Designing a nanobody against a bacterial YcfA family protein

The surface this nanobody covers on its target, a bacterial YcfA family protein, combines short strands, the loops beside them and the edges of helices. It offers hydrophobic side chains, charged groups and exposed backbone. The structures described here are computed, as is every verdict on whether a mutation strengthens, weakens or maintains binding; none is measured.

Target sequence: MPRRKDDIEQGLRRKGFKQREGDHHYFIYWNLNGEKTAVFTKTSHTPKMRDIPDNLLGLMARQCRLNKADFLNLVDCPLSREEFERRLAQT

Starting nanobody: EVQLLESGGGLVQAGDSLRLSCAASGRTSSLVVMGWFRQAPGKEREFVAAIFVRIPDTYYADSVKGRFTISRDNAKNTVYLQMNSLKPEDTAIYYCAAITPRRLVIVSSSKSYQYWGQGTQVTVSS

Here is the predicted structure of the unmutated complex.
């Protein structure tokens, strides 16, 4: 199911991702101690893409080390940033 | 395997510049971040700078911010460290290092880096 790009981007910012600009909108995760990580995802610059299609949501989820359902829970609030970070720290 | 080879070290005077190079070879497609660490005699290895391979982003230690610039030549799989306004406290062996994908990887932590070069000596005299 497609999701609004603005909503996904705002969700990422709420959960510790900092936005950087380039050929895409890049979102790089900073951990709870304020340290920069190598976990990142991106969204398109193009104004025509107001929604992110389902297959791209899956790609974004994998880039964040999550399945799609957990990624959507992260950006939609039910998965907390603390729980996300705990999952990232597992080996 | 990935191999990292540093070059460009030497002896310079305070205020001088040097440019270090790190050539990556082997299975380089898996690399996410490349960076530089340094180690002075009797001290622990410390983070200097890092650059993301696939996005236009960099990260610097506070002690080198504004003086050092990290850059990457995509065609050559080579990372550079331009070191300006060198100080005696910059004297160290400089190591190139690289991160492959892992779950949580702290860009400034040496423990996050899987591959390391043998290092190049930079000596800055007064």
């Amino acid at each position: 199911m497609p999701r609004r790009k603005d909503d996904i981007e705002q969700g990422l910012r709420r959960k510790g991702f900092k936005q950087r600009e380039g050929d895409h909108h890049y979102f790089i995760y900073w951990n709870l101690n304020g340290e920069k990580t190598a976990v990142f995802t991106k969204t398109s610059h193009t104004p025509k893409m107001r929604d992110i299609p389902d297959n791209l949501l899956g790609l974004m989820a994998r880039q964040c080390r999550l399945n799609k359902a957990d990624f959507l829970n992260l950006v939609d609030c039910p998965l907390s940033r603390e729980e996300f970070e705990r999952r990232l720290a597992q080996t | 395997e990935v191999q990292l080879l540093e070059s460009g070290g030497g002896l310079v005077q305070a205020g001088d510049s040097l440019r270090l190079s790190c050539a990556a070879s082997g299975r380089t497609s898996s690399l996410v971040v490349m960076g530089w660490f340094r180690q002075a005699p009797g001290k622990e290895r410390e983070f200097v700078a890092a650059i993301f391979v696939r996005i236009p982003d960099t990260y610097y230690a506070d002690s080198v911010k504004g003086r050092f610039t990290i850059s990457r030549d995509n065609a050559k799989n080579t990372v550079y460290l331009q070191m300006n306004s060198l100080k005696p406290e910059d004297t160290a062996i400089y190591y190139c290092a690289a991160i492959t994908p892992r779950r949580l990887v702290i860009v400034s932590s040496s423990k996050s880096y899987q591959y390391w070069g043998q290092g190049t000596q930079v000596t800055v005299s007064s």

Numbering runs sequentially along each chain rather than following an antibody scheme, and all mutations are in the binder. At the start, the binder's CDR2 loop lies against target Y26, I28 and F40, and its D57 forms salt bridges with target R20 and K36. The CDR3 loop runs alongside target E35 to A38 and reaches target R65 and L88. Each variant is made from the best design so far and compared with it.

1. With V105N, the predicted interaction is essentially undisturbed. Both valine and asparagine pack against target A38 and hydrogen-bond to it backbone to backbone, a bond that needs no particular side chain. The asparagine adds a hydrogen bond to target R65, but this brings no clear benefit, and the starting design stays.

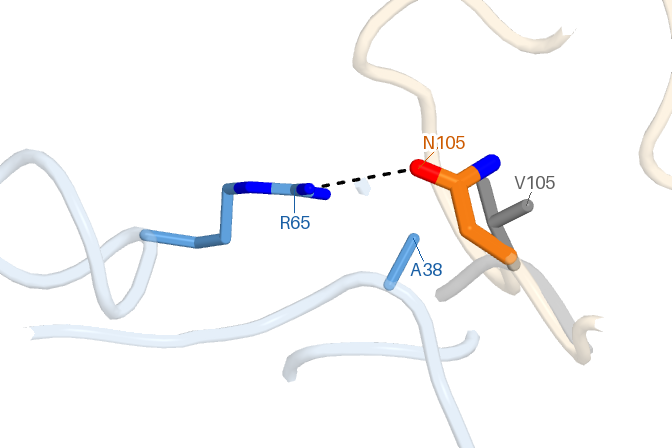
V105N beside target A38 and R65, with the old side chain in gray, the new one in orange and target residues in blue. Dashes in these pictures mark polar contacts in a single prediction; the text goes by what most predictions agree on, which may be fewer bonds.

2. Predicted affinity after D57V and Y59W: greatly reduced. Binder D57 pairs with target R20 and K36, while Y59 rests on target W30 and K36. The variant has no reliable pose from which to read new contacts. Valine cannot form salt bridges, which is one plausible cause, but the bulkier tryptophan may also contribute. Neither is kept.

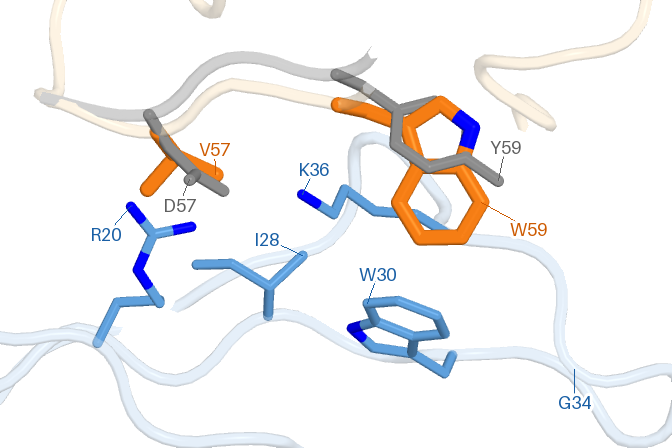
D57V and Y59W with target R20, I28, W30 and K36.

3. Our model estimates that D57I, V105I and I106S together diminish binding. Binder I57 still touches target R20 but loses both salt bridges. I105 loses the backbone bond to target A38 and only grazes its neighbors, whereas S106 keeps the contact with target E35. With polar contacts missing from both loops, no single mutation can be blamed, and all are dropped.

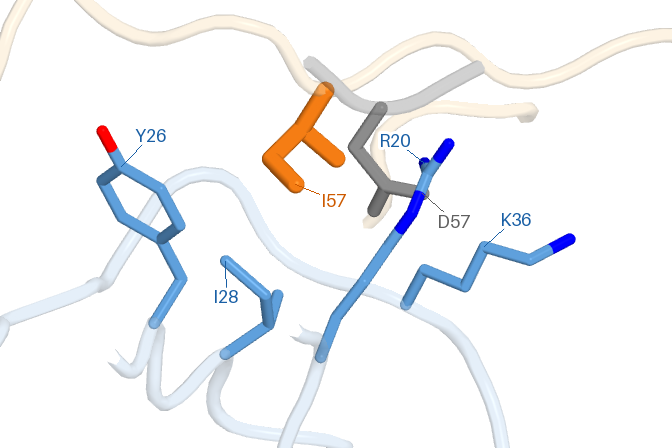
D57I with target R20, Y26, I28 and K36.

4. Due to I55A and R103G, the modelled interaction is reinforced. Binder A55 keeps target Y26 and F40 but gives up I28. R103 packs against target R65 and L88, which glycine hardly reaches, and binder V33 and I99 now meet target A38. Smaller residues may let the loops settle differently, though the two effects cannot be separated. This becomes the best design so far.

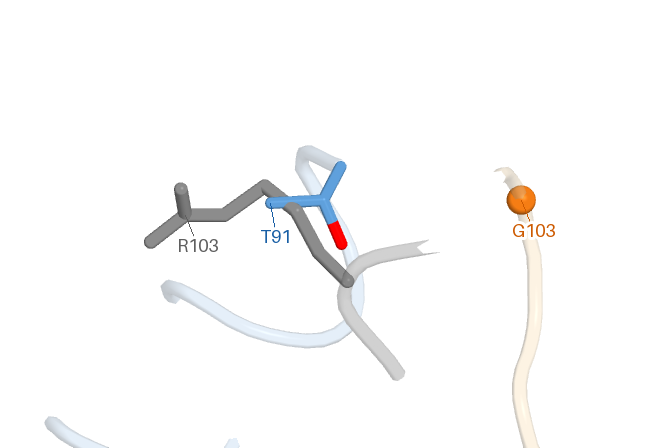
R103G near target T91, with the old binder laid onto the new pose.

5. Computed affinity after F52W and V107Q: sharply reduced. Binder F52 sits among target I28, K36, A38 and F40, and V107 packs along target K36 to A38 while bonding to the K36 backbone. No trustworthy pose emerges for the variant. Tryptophan may crowd the first site, or polar glutamine may suit the second poorly. Both are discarded.

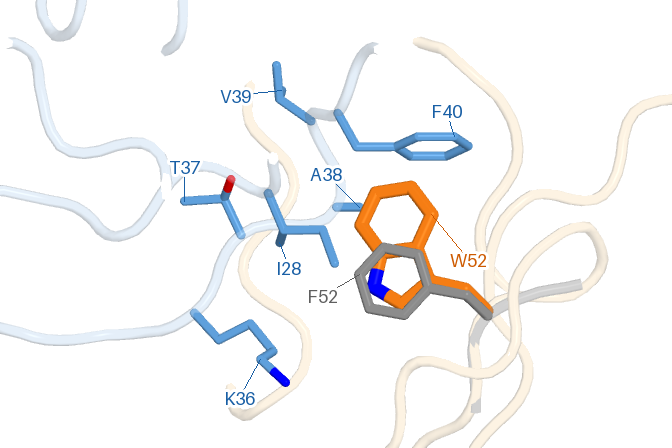
F52W among target I28, K36, A38 and F40, with the variant laid onto the earlier design's pose.

6. Our model estimates that P101Q, I106T and S109R boost binding. Binder S109 has no steady partner, but arginine reaches target E35 to form a salt bridge. T106 packs on E35 as isoleucine does, and position 101 remains peripheral. Elsewhere, binder R54 and R102 gain contacts with target F40, including a hydrogen bond from R102 to its backbone, while several contacts with target A38 disappear. The gain belongs to the set, and all three are carried forward.

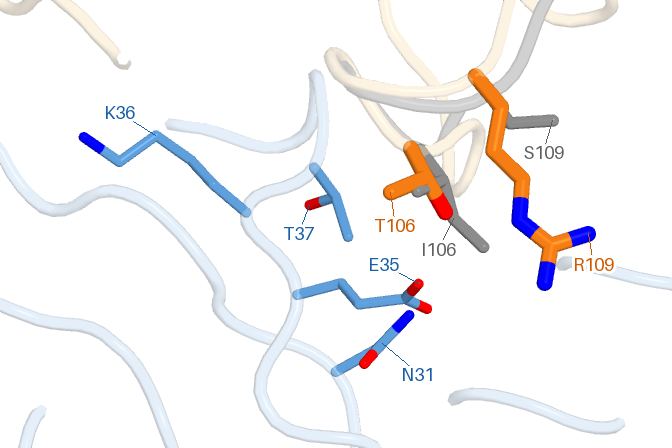
I106T and S109R with target N31, E35, K36 and T37.

7. Due to Y59P, the predicted interaction is strengthened. Tyrosine packs against target W30 and K36, whereas proline only brushes K36, and binder T58 loses its backbone bond to that lysine. In exchange, binder D57 packs on target K36 instead of R20, Q101 meets target R65, and T106 hydrogen-bonds to target E35. The benefit may therefore be indirect, with proline changing how the loops sit. This variant is now the best design so far.

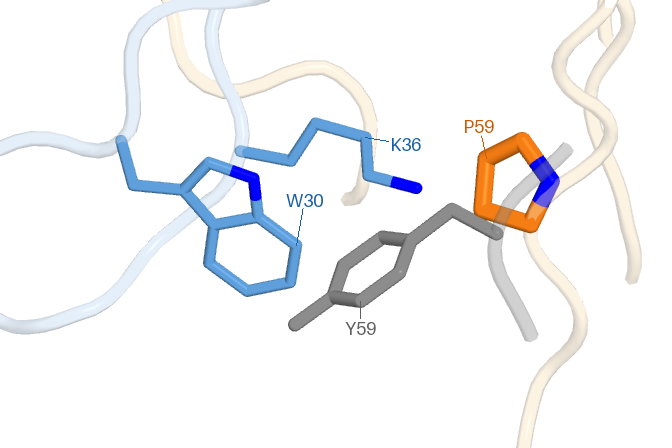
Y59P beside target W30 and K36.

8. Expected affinity after A55K, P56T and D57I: much reduced. Binder A55 and P56 lie against target Y26, next to the D57 salt bridges. The variant cannot be placed with confidence. It swaps a negative charge for a positive one near target R20 and K36 and removes a proline that may shape the loop, any of which could matter. None is retained.

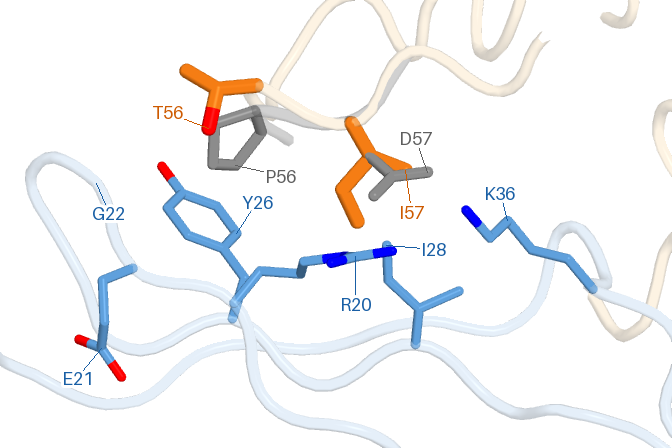
D57I and P56T near target R20, Y26, I28 and K36, with the variant laid onto the earlier design's pose.

9. Our model estimates that V105N, on the present background, weakens binding. The backbone bond to target A38 survives, but the bond to target R65 seen in variant 1 is absent. Binder V32 also loses its packing on target F40, V107 its packing on target K36, and T106 its hydrogen bond to target E35. A mutation that is neutral in one design can apparently unsettle another, so valine stays.

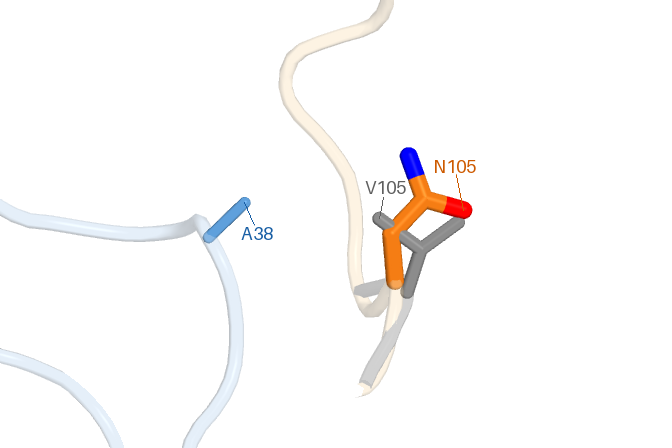
V105N beside target A38.

10. Due to R102L and T106K, the modelled interaction is severely undermined. Binder R102 packs on target F40 and Q63 and hydrogen-bonds to the F40 backbone, while T106 bonds to target E35. Leucine has no side-chain hydrogen-bond donor. Lysine could in principle pair with E35, but there is no dependable pose to show it doing so. The pair is rejected.

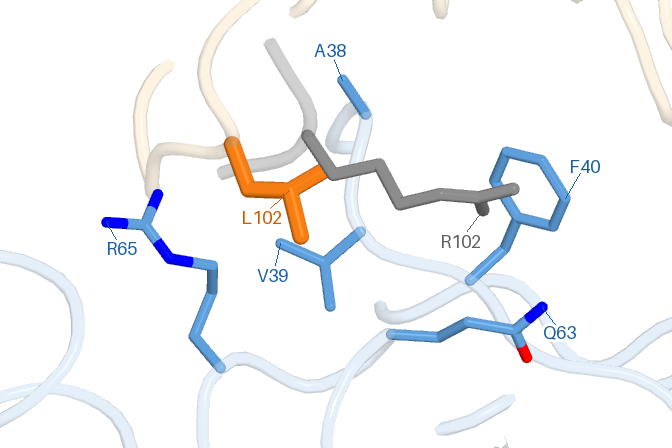
R102L with target A38, V39, F40, Q63 and R65.

11. Predicted affinity after F52M: greatly reduced. Methionine keeps the contacts with target I28 and F40 but loses K36, a small change for so large an effect. As the only mutation here, it shows that hydrophobic character is not enough at this position. A flat, rigid ring of the right size probably fits better than a flexible chain, and F52 remains.

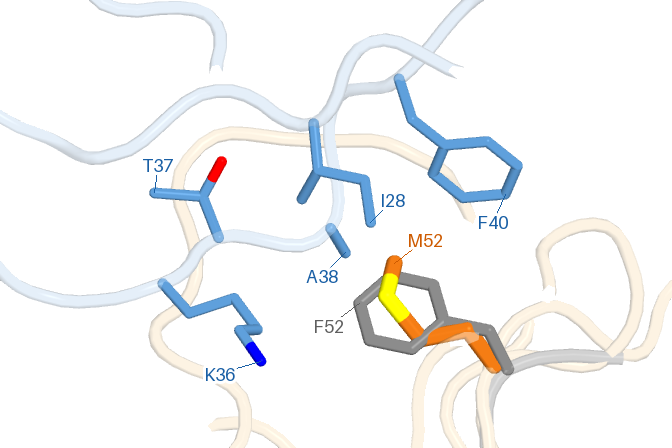
F52M among target I28, K36, A38 and F40.

12. Our model estimates that R109A leaves binding about the same. The salt bridge to target E35 disappears and alanine finds no lasting partner. Salt bridges exposed to water often contribute little, which may be the case here. The result also cautions against crediting R109 for the gain in variant 6. The best design so far keeps its arginine.

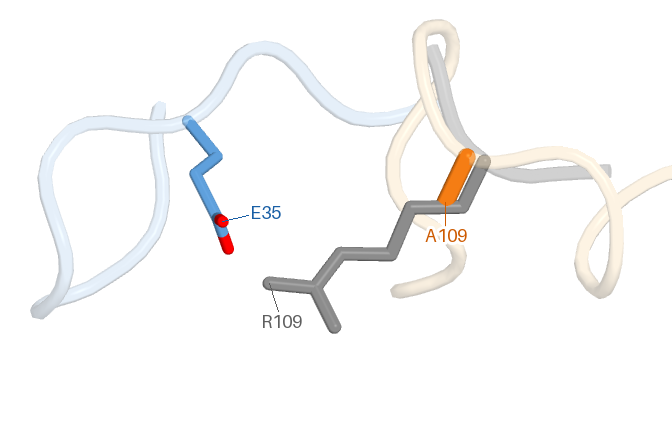
R109A beside target E35.

13. With G103R, the computed interaction is largely undisturbed. In the best design so far, binder G103 makes backbone hydrogen bonds with target A38 and V39. The restored arginine loses these and only skims the surface, but binder I99 and L104 gain packing on target A38 and T37, respectively, perhaps in compensation. Glycine is retained, though it is not essential on this background.

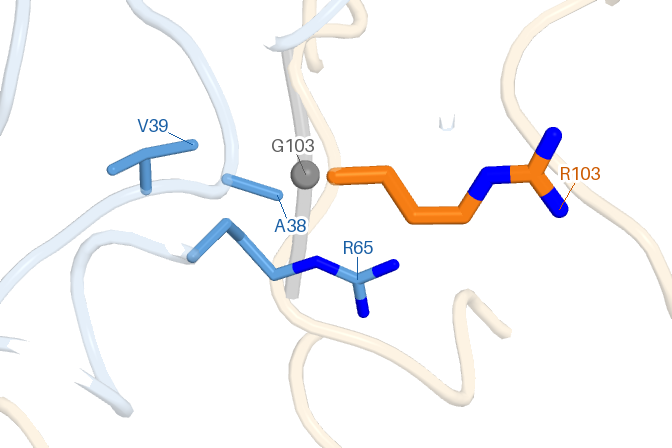
G103R with target A38, V39 and R65.

14. Expected affinity after G103P and R109L: reduced. Binder P103 loses the backbone bonds to target A38 and V39, and L109 loses the salt bridge to target E35. Yet the previous two variants tolerate those losses separately. Their combination may be costly, or proline, which is rigid and lacks a backbone NH, may distort the loop. Neither mutation is adopted.

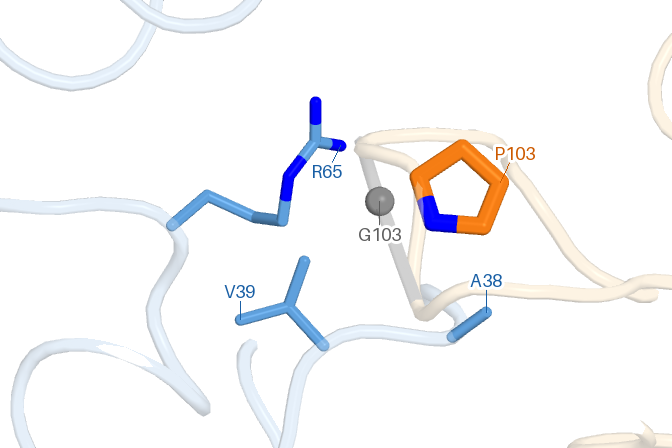
G103P with target A38, V39 and R65.

15. Our model estimates that D57Y and V105F diminish binding. Binder Y57 packs against target R20, I28 and K36 but forms no salt bridges. F105 keeps the backbone bond to target A38 and adds packing there, while binder F52, R54 and V107 each lose a contact. Aromatic bulk seems a poor substitute for charge pairing, although F105 may share the blame. Both are set aside.

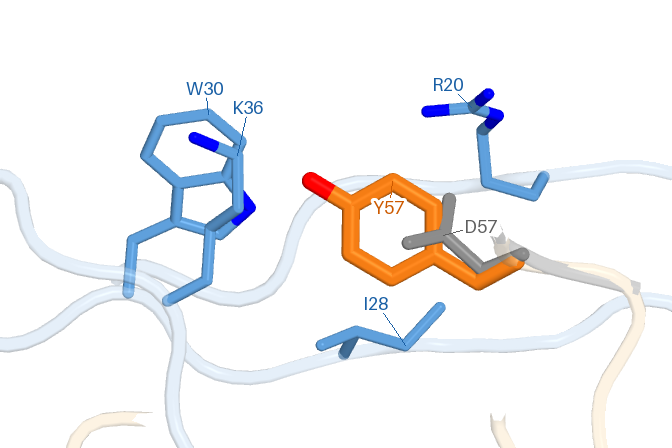
D57Y with target R20, I28, W30 and K36.

16. With R54M, the predicted interaction is much as before. Binder R54 packs on target F40, whereas methionine makes only glancing contact with F40 and Y26. Neither the arginine's charge nor its packing appears to contribute much. With no advantage to the change, R54 stays.

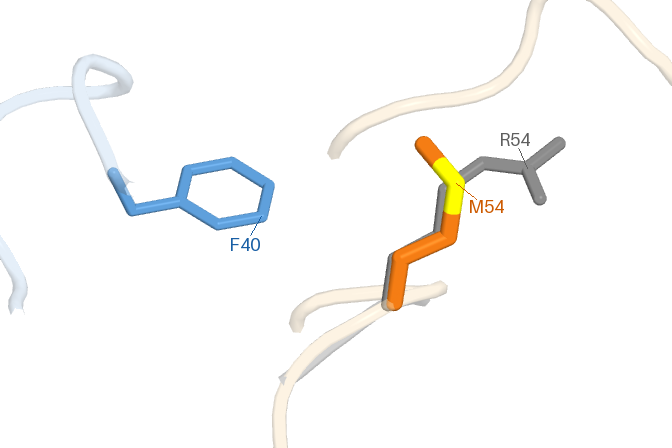
R54M beside target F40.

17. Computed affinity after R102L, G103E and T106H: sharply reduced. The original binder residues hydrogen-bond to target A38 through F40, R65 and E35, and the variant yields no credible pose. R102L is shared with variant 10, which raises suspicion of it, but both variants also replace T106. All three mutations are dropped.

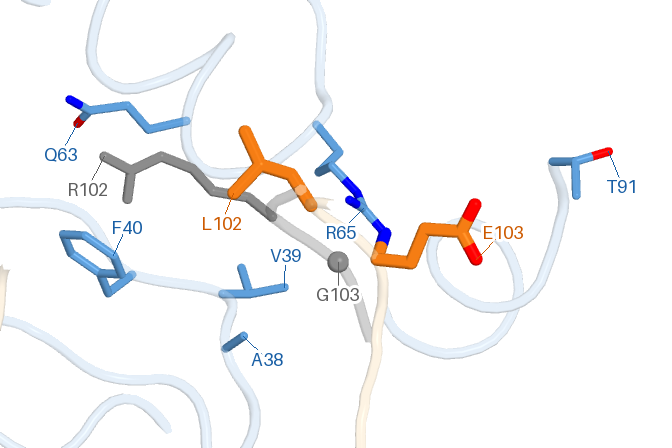
R102L and G103E with target A38, V39, F40, Q63 and R65.

18. Our model estimates that A55F, R102Y and G103V greatly diminish binding. The pose is again too uncertain to interpret. Two small binder residues become bulkier, one against target Y26 and F40 and the other along target A38 and V39, and the arginine that bonds to the F40 backbone is gone. Crowding or the missing bond could be responsible, and none of the three is kept.

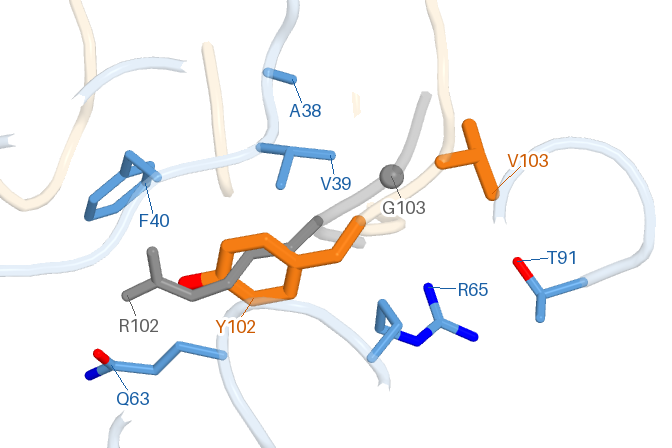
R102Y and G103V with target A38, V39, F40, Q63 and R65.

The best design overall is variant 7, which carries I55A, Y59P, P101Q, R103G, I106T and S109R. It is predicted to bind far better than the starting nanobody, and its interface is modelled with confidence.

Final nanobody: EVQLLESGGGLVQAGDSLRLSCAASGRTSSLVVMGWFRQAPGKEREFVAAIFVRAPDTPYADSVKGRFTISRDNAKNTVYLQMNSLKPEDTAIYYCAAITQRGLVTVSRSKSYQYWGQGTQVTVSS

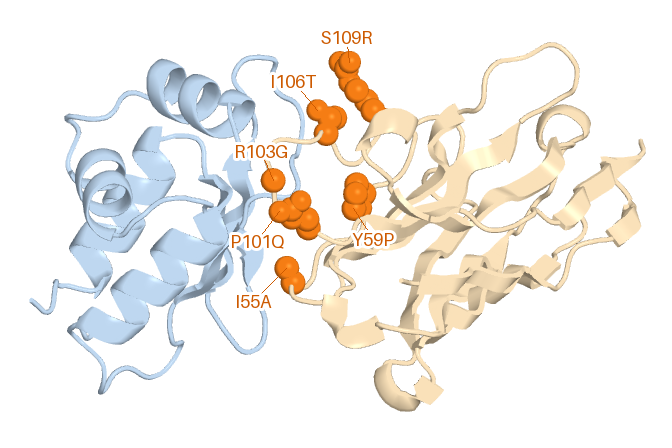
The final complex, with the target in pale blue, the binder in pale orange and the side chains that differ from the start as orange spheres.

In CDR2, the predictions favor phenylalanine at binder position 52, against target I28, K36 and F40; this is the clearest single-residue preference. They also favor aspartate at 57, between target R20 and K36, along with a small residue at 55 and proline at 59. In CDR3, they favor arginine at 102, reaching the target F40 backbone, and a main chain that pairs with target K36, A38 and V39. V105 and V107 lie along this stretch, T106 bonds to target E35, and L104 packs on target Y29, E85 and L88.

Every variant that replaces D57 or R102 fares worse in the predictions, though always with other mutations present. Positions 54 and 109 are more forgiving, and 103 accepts glycine or arginine. The predictions argue against methionine at 52, asparagine at 105 in the final background, hydrophobic replacements for D57 or R102, and adding bulk at several closely packed positions at once.